# Fitting a nanobody to a KaiB family protein

How do you grip a surface that is part grease and part charge? Our target, a bacterial circadian clock protein of the KaiB family, presents hydrophobic side chains, a strand's exposed backbone, and acids and bases close together. Whatever covers them must compensate for the water it displaces.

Target sequence: MDTEQGQYVLRLYISGMTSNSRKAIENTKKICDEFLEGHYELEIIDIHQQPIFAKEGQIVAAPTLVKELPPPLRKFIGDMSKTERILAGLDLRKKN

Starting nanobody: QVQLVESGGGSVQAGGSLRLSCAASGSTSSLRQLGWFRQAPGKEREGVAALIKRNGTTYYADSVKGRFTVSLDNAKNTVYLQMNSLKPEDTALYYCAASRARWNSPDYEDLYDYWGQGTQVTVSA

In silico complex, binder last:
Amino acid sequence: MDTEQGQYVLRLYISGMTSNSRKAIENTKKICDEFLEGHYELEIIDIHQQPIFAKEGQIVAAPTLVKELPPPLRKFIGDMSKTERILAGLDLRKKN
Amino acid sequence: QVQLVESGGGSVQAGGSLRLSCAASGSTSSLRQLGWFRQAPGKEREGVAALIKRNGTTYYADSVKGRFTVSLDNAKNTVYLQMNSLKPEDTALYYCAASRARWNSPDYEDLYDYWGQGTQVTVSA
């Protein structure tokens, strides 16, 4: 019934399958599952294999999570372990 | 929670064909990428094919391009791997896998969230 929220489009840029990349992937999946409940698309881009995507996405470090939709664009660098910062940047506020 | 069950494995002579099926059940609406992996005796598991659920885009390992086709029947939540022109080198245990994320490759087994138990394919010379 609740279908009025728009789809989040997220891209997680990694540089090879490092331990930091694995942490970022797992933490991002957890955030999406807990707070977006099927209202998201998550794409994972390995810029080691496709360096052009780092330039097009203006990625200066990896891992980087980018929220492309809904506007405005937001970027988060690191392993995505600081949940409250990610939620604030995604406009997914915790309810007290 | 998603369960994957493979079927359709068996023995075939070189040059023959087999079609593998992977039935998905559970929370399948969350799945975004589906894939097939294989593991031959004494070798590491390798990606074979992947399919992006939303738009049907497919990716293949170089060793199977032109011979294998991955497809999806959304109504039955069933992924297929059509294997043609089989070679003895294709002998392996084949696994179906599924992920809630997508990427542009048949590789990266660590990105798959759910796995089947495997179905054996044996290709004799």
């Amino acid at each position: 019934m609740d279908t009025e929220q728009g789809q989040y489009v997220l891209r997680l840029y990694i540089s090879g399958m490092t331990s930091n990349s694995r942490k970022a992937i797992e933490n991002t999946k957890k955030i999406c599952d807990e707070f977006l409940e099927g209202h998201y698309e998550l794409e994972i881009i390995d810029i080691h294999q496709q360096p052009i995507f780092a330039k097009e996405g203006q990625i200066v470090a990896a891992p980087t999570l980018v929220k492309e939709l809904p506007p405005p664009l937001r970027k988060f660098i690191g392993d995505m372990s600081k949940t409250e910062r990610i939620l604030a940047g995604l406009d997914l506020r915790k309810k007290n | 929670q998603v369960q994957l069950v493979e079927s359709g494995g068996g023995s075939v002579q070189a040059g023959g064909s087999l079609r593998l099926s992977c039935a998905a059940s559970g929370s399948t609406s969350s799945l975004r990428q589906l894939g097939w992996f294989r593991q031959a005796p004494g070798k590491e598991r390798e990606g074979v094919a992947a399919l992006i659920k939303r738009n049907g885009t497919t990716y293949y390992a170089d060793s199977v391009k032109g011979r294998f086709t991955v497809s999806l029947d959304n109504a039955k939540n069933t992924v297929y791997l059509q294997m043609n022109s089989l070679k003895p080198e294709d002998t392996a245990l084949y696994y179906c896998a599924a992920s809630r994320a997508r990427w542009n490759s048949p590789d990266y087994e660590d990105l798959y969230d759910y796995w089947g138990q495997g179905t054996q394919v044996t290709v004799s010379a």

Numbering runs sequentially along each chain, without an antibody scheme. Every structure and binding effect here is computed, not measured.

The nanobody starts with its CDR3 loop against the target's Leu42–Ile44 strand and neighbouring helical residues. Each variant makes swaps in the parent sequence, the best binder so far, and is compared with it.

## 1. Positions 32, 99 and 104

Problem: Are Arg32Leu, Ser99Asn and Asn104Leu likely to make the binder stickier?

Solution: No, likely far less sticky, with no reliable pose. Arg32, in CDR1, forms a salt bridge with target Glu41, while CDR3's Ser99 and Asn104 only graze the target. Leucine cannot replace that bridge, a plausible cost, but no swap is tested alone.

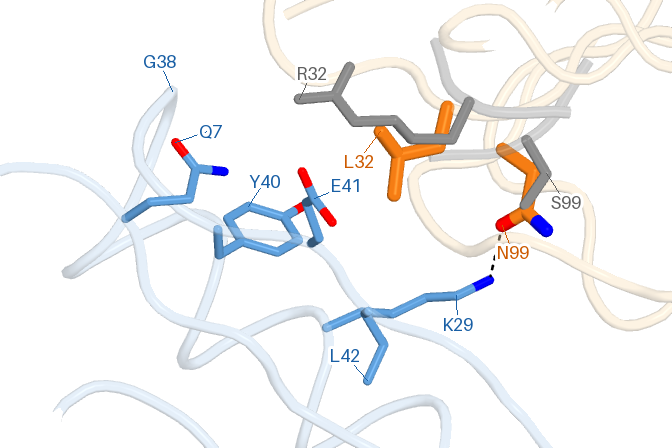
Arg32Leu and Ser99Asn near target Lys29 and Glu41, with old side chains gray, new ones orange and target residues blue. Each close-up shows one of several predicted models, with close polar atoms joined by dashes; the discussion ignores those that don't recur across predictions.

## 2. Positions 108 and 111

Problem: Would you expect Tyr108Ile and Leu111Gly to loosen the binder's hold?

Solution: Yes, the predicted hold loosens drastically, leaving no trustworthy pose. Tyr108 hydrogen-bonds to target Asp46 and Gln49, and Leu111 rests against target Met17, Ile25 and Ile44. Removing both a hydroxyl-bearing ring and a hydrophobic side chain probably strips away too much.

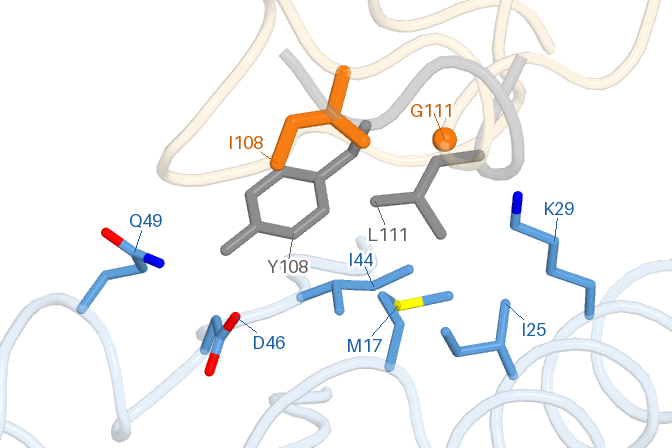
Leu111Gly and Tyr108Ile beside target Met17, Ile25, Ile44 and Asp46.

## 3. Positions 100 and 108

Problem: Is the Arg100Tyr, Tyr108His variant a stronger binder than its parent?

Solution: No, it is predicted to be about equivalent, so the parent stays. Tyr100 gives up the salt bridge to target Asp33, and His108 keeps only the contact with target Met17. A new hydrogen bond from binder Asn104 to target Glu43 may partly compensate.

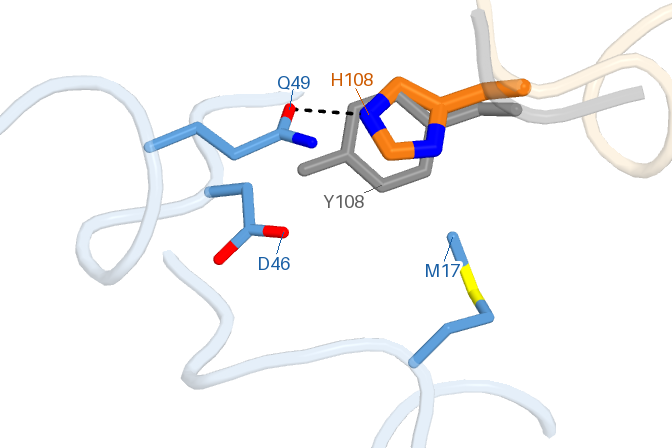
Tyr108His near target Met17, Asp46 and Gln49.

## 4. Position 110

Problem: Verdict on Asp110Asn?

Solution: Strongly detrimental in the prediction, with no dependable pose. Asp110 forms a salt bridge with target Arg22. Asparagine keeps the shape but drops the charge, though one swap cannot establish that charge is what matters.

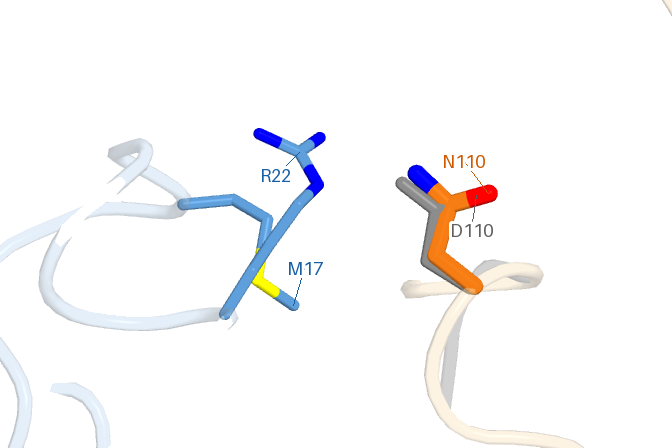
Asp110Asn, overlaid on the earlier design's pose, near target Met17 and Arg22.

## 5. Position 110 again

Problem: How does Asp110Ile alter the way the binder recognises the target?

Solution: Predicted recognition is essentially unchanged, and the parent stays. Ile110 trades the bridge for packing against target Met17 and Arg22, while binder Ala101 and Leu111 lose some contact. Negative charge is therefore not essential here. Hydrophobic contact may substitute for it, something asparagine offers poorly.

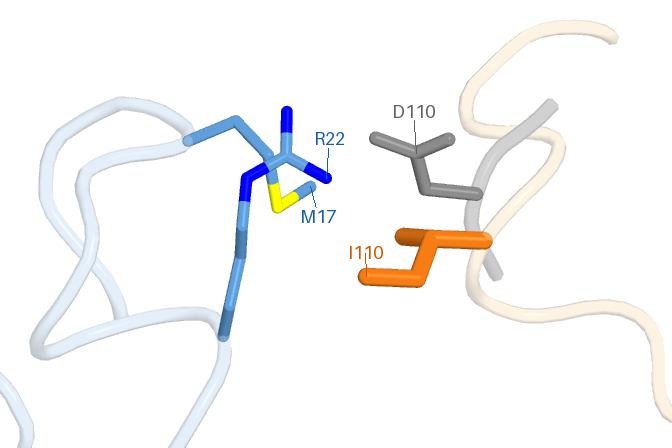
Asp110Ile beside target Met17 and Arg22.

## 6. Positions 102, 108 and 111

Problem: Would you expect Arg102Lys, Tyr108Trp and Leu111Phe to destabilise the complex?

Solution: Yes, it is likely severely destabilised, and no convincing pose emerges. Lysine retains the charge that Arg102 offers target Glu43, while the other swaps enlarge side chains already touching the target. Crowding is possible, but the cause is unresolved.

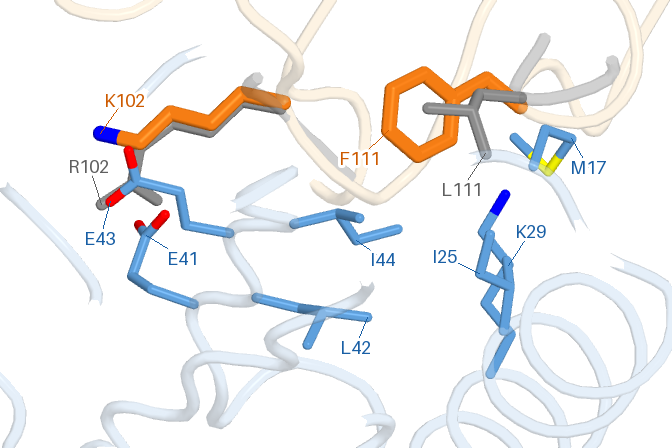
Leu111Phe and Arg102Lys near target Ile25, Glu43 and Ile44.

## 7. Positions 100 and 102

Problem: Are Arg100Lys and Arg102Ile likely to make the binder stickier?

Solution: Yes, likely stickier, and this becomes the parent sequence. Lys100 preserves the bridge to target Asp33. Ile102 keeps the backbone hydrogen bonds to target Leu42 and Ile44, losing the bridge to Glu43 but also the nearby like charge with target Arg11. Relieved repulsion and isoleucine's taste for strands may help, though the swaps share the credit.

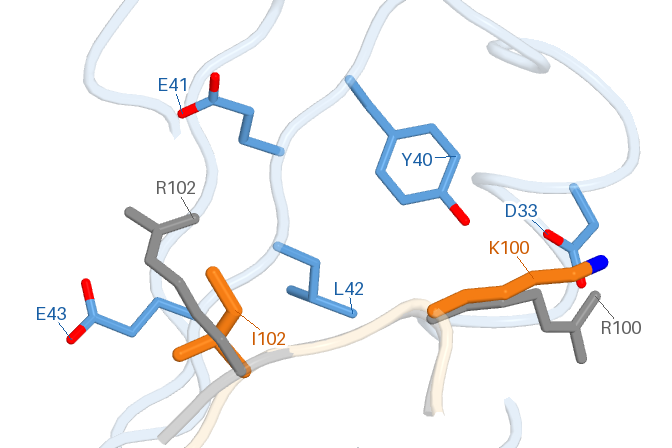
Arg102Ile and Arg100Lys near target Asp33, Leu42 and Glu43.

## 8. Position 105

Problem: Would you expect Ser105Phe to loosen the binder's hold?

Solution: Yes, the modelled hold loosens. Ser105 has no steady contact, whereas Phe105 leans on target Asp46, and binder Tyr108 loses its hydrogen bond to target Gln49. A greasy ring is probably poor company for a carboxylate.

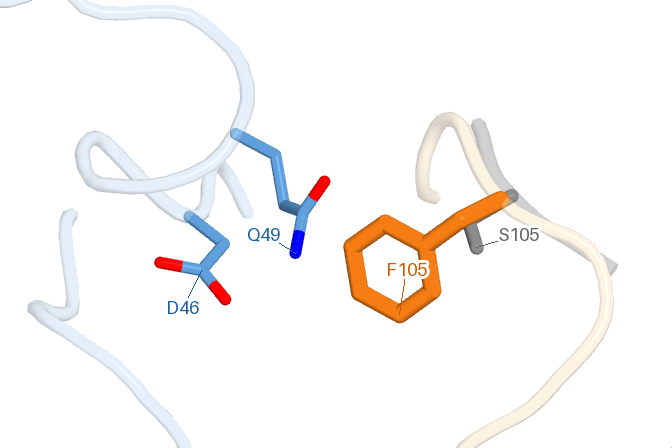
Ser105Phe near target Asp46 and Gln49.

## 9. Positions 99, 102 and 111

Problem: Is the Ser99Gly, Ile102Leu, Leu111Met variant a stronger binder?

Solution: No, it is predicted to be weaker. Leu102 reproduces isoleucine's contacts, but Met111 no longer reaches target Met17, and Gly99 loses a faint touch on target Lys29. Glycine and methionine also add flexibility, which may make the loop costlier to order.

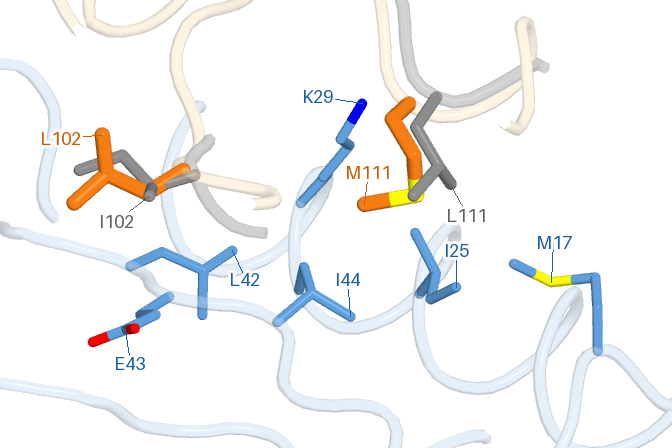
Leu111Met and Ile102Leu near target Met17, Ile25, Glu43 and Ile44.

## 10. Positions 108 and 110

Problem: Verdict on Tyr108Phe with Asp110Ile?

Solution: Predicted to be detrimental. Phe108 still touches target Met17 but cannot hydrogen-bond to Asp46 or Gln49, and Ile110 meets target Arg22 without a salt bridge. Earlier variants tolerated each kind of loss separately, so losing both may be the trouble.

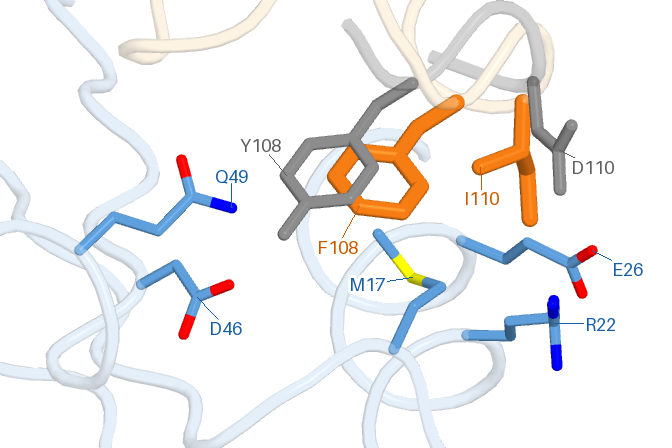
Tyr108Phe and Asp110Ile near target Met17, Arg22, Asp46 and Gln49.

## 11. Positions 55, 104 and 111

Problem: How do Asn55Asp, Asn104Arg and Leu111Ile alter recognition?

Solution: Predicted recognition improves, and all three carry forward. Arg104 turns a hydrogen bond with target Glu43 into a salt bridge, an attractive but unisolated explanation. Ile111 retains target Ile44 and the backbone bond to Lys29, while binder Trp103 spreads onto target Ile14, Met17 and Asp46. The gain comes despite losing Tyr108's hydrogen bonds and Asp110's bridge. Asp55, in CDR2, makes no steady contact.

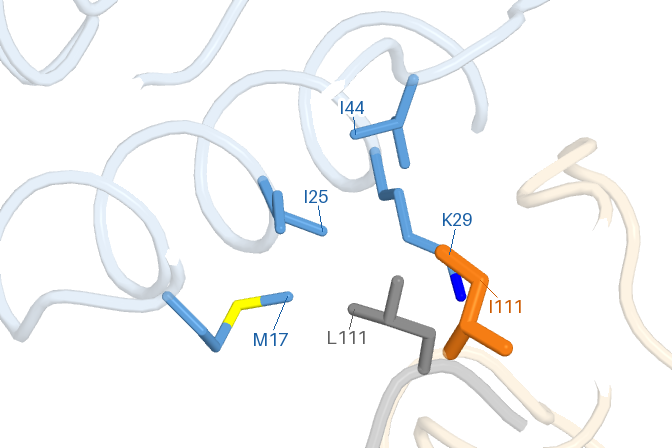
Leu111Ile near target Met17, Ile25, Lys29 and Ile44.

## 12. Position 111

Problem: Would you expect Ile111Glu to destabilise the complex?

Solution: Yes, it is likely greatly destabilised. Glu111 finds a salt bridge with target Arg22 but abandons Ile44 and Lys29. The pose shifts, and binder Trp103 loses its recently gained contacts. The new bridge apparently cannot repay the lost hydrophobic fit.

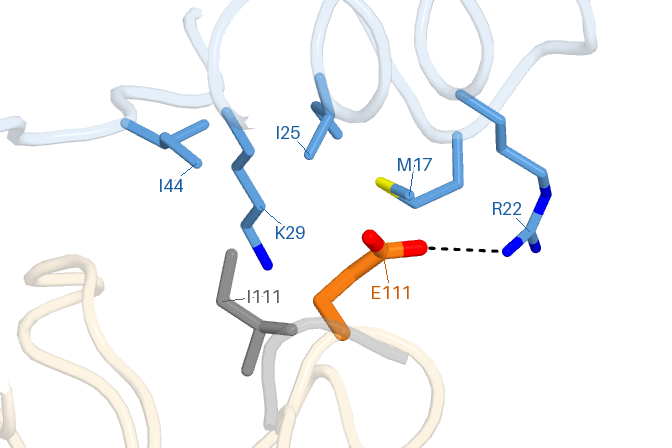
Ile111Glu near target Arg22, Ile25, Lys29 and Ile44.

## 13. Position 111 again

Problem: Is Ile111Asp likely to make the binder stickier?

Solution: No, likely far less sticky, with no credible pose. Aspartate puts a carboxylate where isoleucine met target Ile44. Both acids fare badly, suggesting that this spot resists burying negative charge.

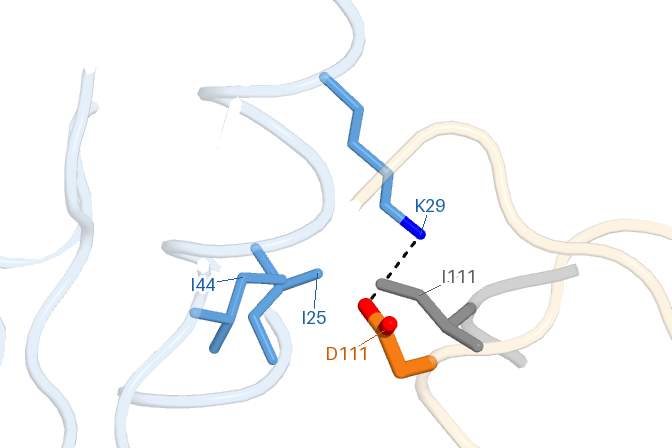
Ile111Asp near target Ile25, Lys29 and Ile44.

## 14. Positions 54 and 113

Problem: Would you expect Arg54Glu and Asp113Asn to loosen the hold?

Solution: Yes, the computed hold loosens. Glu54, in CDR2, brings negative charge close to target Glu41. Asn113 escapes repulsion from target Asp33 but forfeits the bridge to Lys29. Either swap could be responsible, and a new backbone bond from binder Asp110 to Lys29 does not rescue the pair.

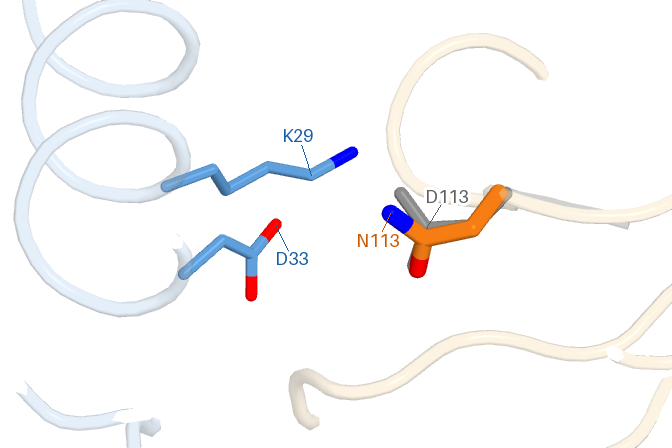
Asp113Asn near target Lys29 and Asp33.

## 15. Position 103

Problem: Is the Trp103Met variant a stronger binder?

Solution: Yes, it is predicted to be stronger, and becomes the parent sequence. Met103 keeps contact with target Ile44 and Asp46 while releasing Ile14 and Met17. Binder Tyr108 regains its hydrogen bond to target Asp46, and binder Asp110 settles against target Met17. The slimmer side chain may let its neighbours seat better.

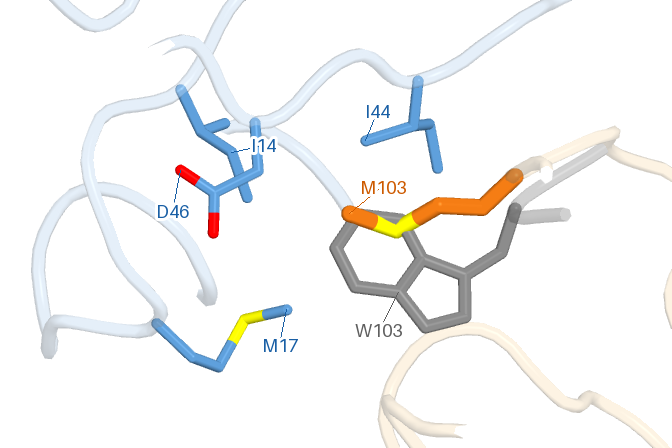
Trp103Met near target Ile14, Met17, Ile44 and Asp46.

## 16. Positions 102, 110 and 112

Problem: Verdict on Ile102Gln, Asp110Ser and Tyr112Phe?

Solution: Detrimental, by prediction. Gln102 keeps the strand contacts, and Phe112 skims target Lys29 as tyrosine did. Ser110 loses both the packing and the salt bridge that this parent makes with target Arg22. That is the visible cost, though the other swaps may contribute.

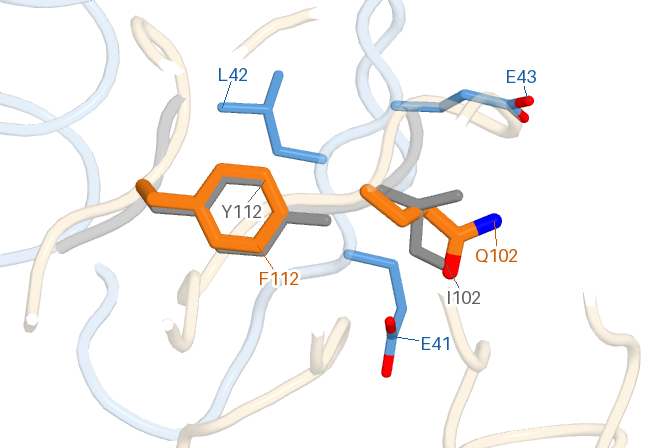
Ile102Gln and Tyr112Phe, with target Glu41, Leu42 and Glu43.

## 17. Positions 100, 104 and 108

Problem: How do Lys100Arg, Arg104Lys and Tyr108Thr alter recognition?

Solution: Predicted recognition worsens. The bridges to target Asp33 and Glu43 survive, but Thr108 only brushes target Met17, and both it and binder Met103 lose target Asp46. Threonine's shorter reach is the likeliest, though unproven, cause.

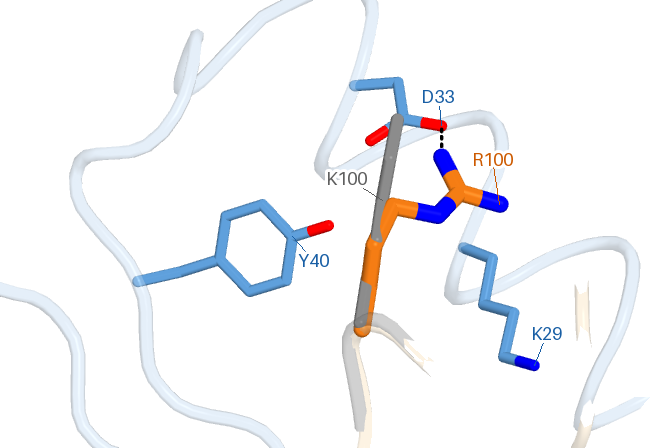
Lys100Arg near target Lys29, Asp33 and Tyr40.

## What this target wants

The best design is variant 15, carrying Asn55Asp, Arg100Lys, Arg102Ile, Trp103Met, Asn104Arg and Leu111Ile. It is predicted to bind far better than the start, with a confidently modelled interface.

Final sequence: QVQLVESGGGSVQAGGSLRLSCAASGSTSSLRQLGWFRQAPGKEREGVAALIKRDGTTYYADSVKGRFTVSLDNAKNTVYLQMNSLKPEDTALYYCAASKAIMRSPDYEDIYDYWGQGTQVTVSA

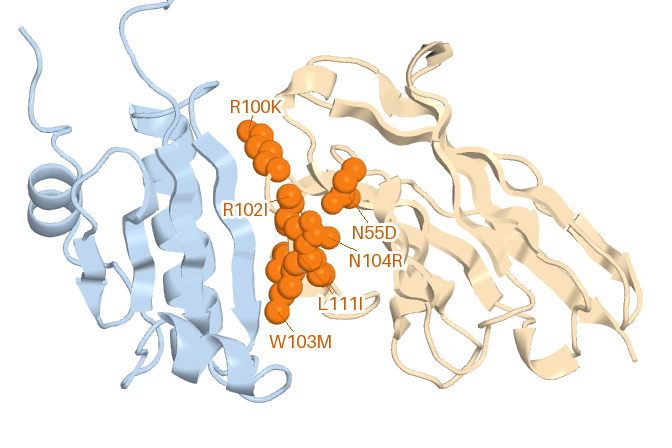
The final complex, with the target pale blue, the binder pale orange and side chains that differ from the start as orange spheres.

The predictions favor a CDR3 whose backbone pairs with target Leu42 and Ile44 at binder position 102, with hydrophobic side chains around it: isoleucine at 102 and 111, and methionine rather than tryptophan at 103. Tyrosine at 108 suits target Met17 and Asp46 together.

Around that core, they favor complementary charges: binder Arg32, Lys100 and Arg104 facing target Glu41, Asp33 and Glu43, and binder Asp110 and Asp113 facing target Arg22 and Lys29. Not every bridge is indispensable, and most are never tested alone.

The clearest things to avoid are acids at 111, asparagine at 110 and phenylalanine at 105. In these models, a new contact is worth little if it unseats the rest of the loop.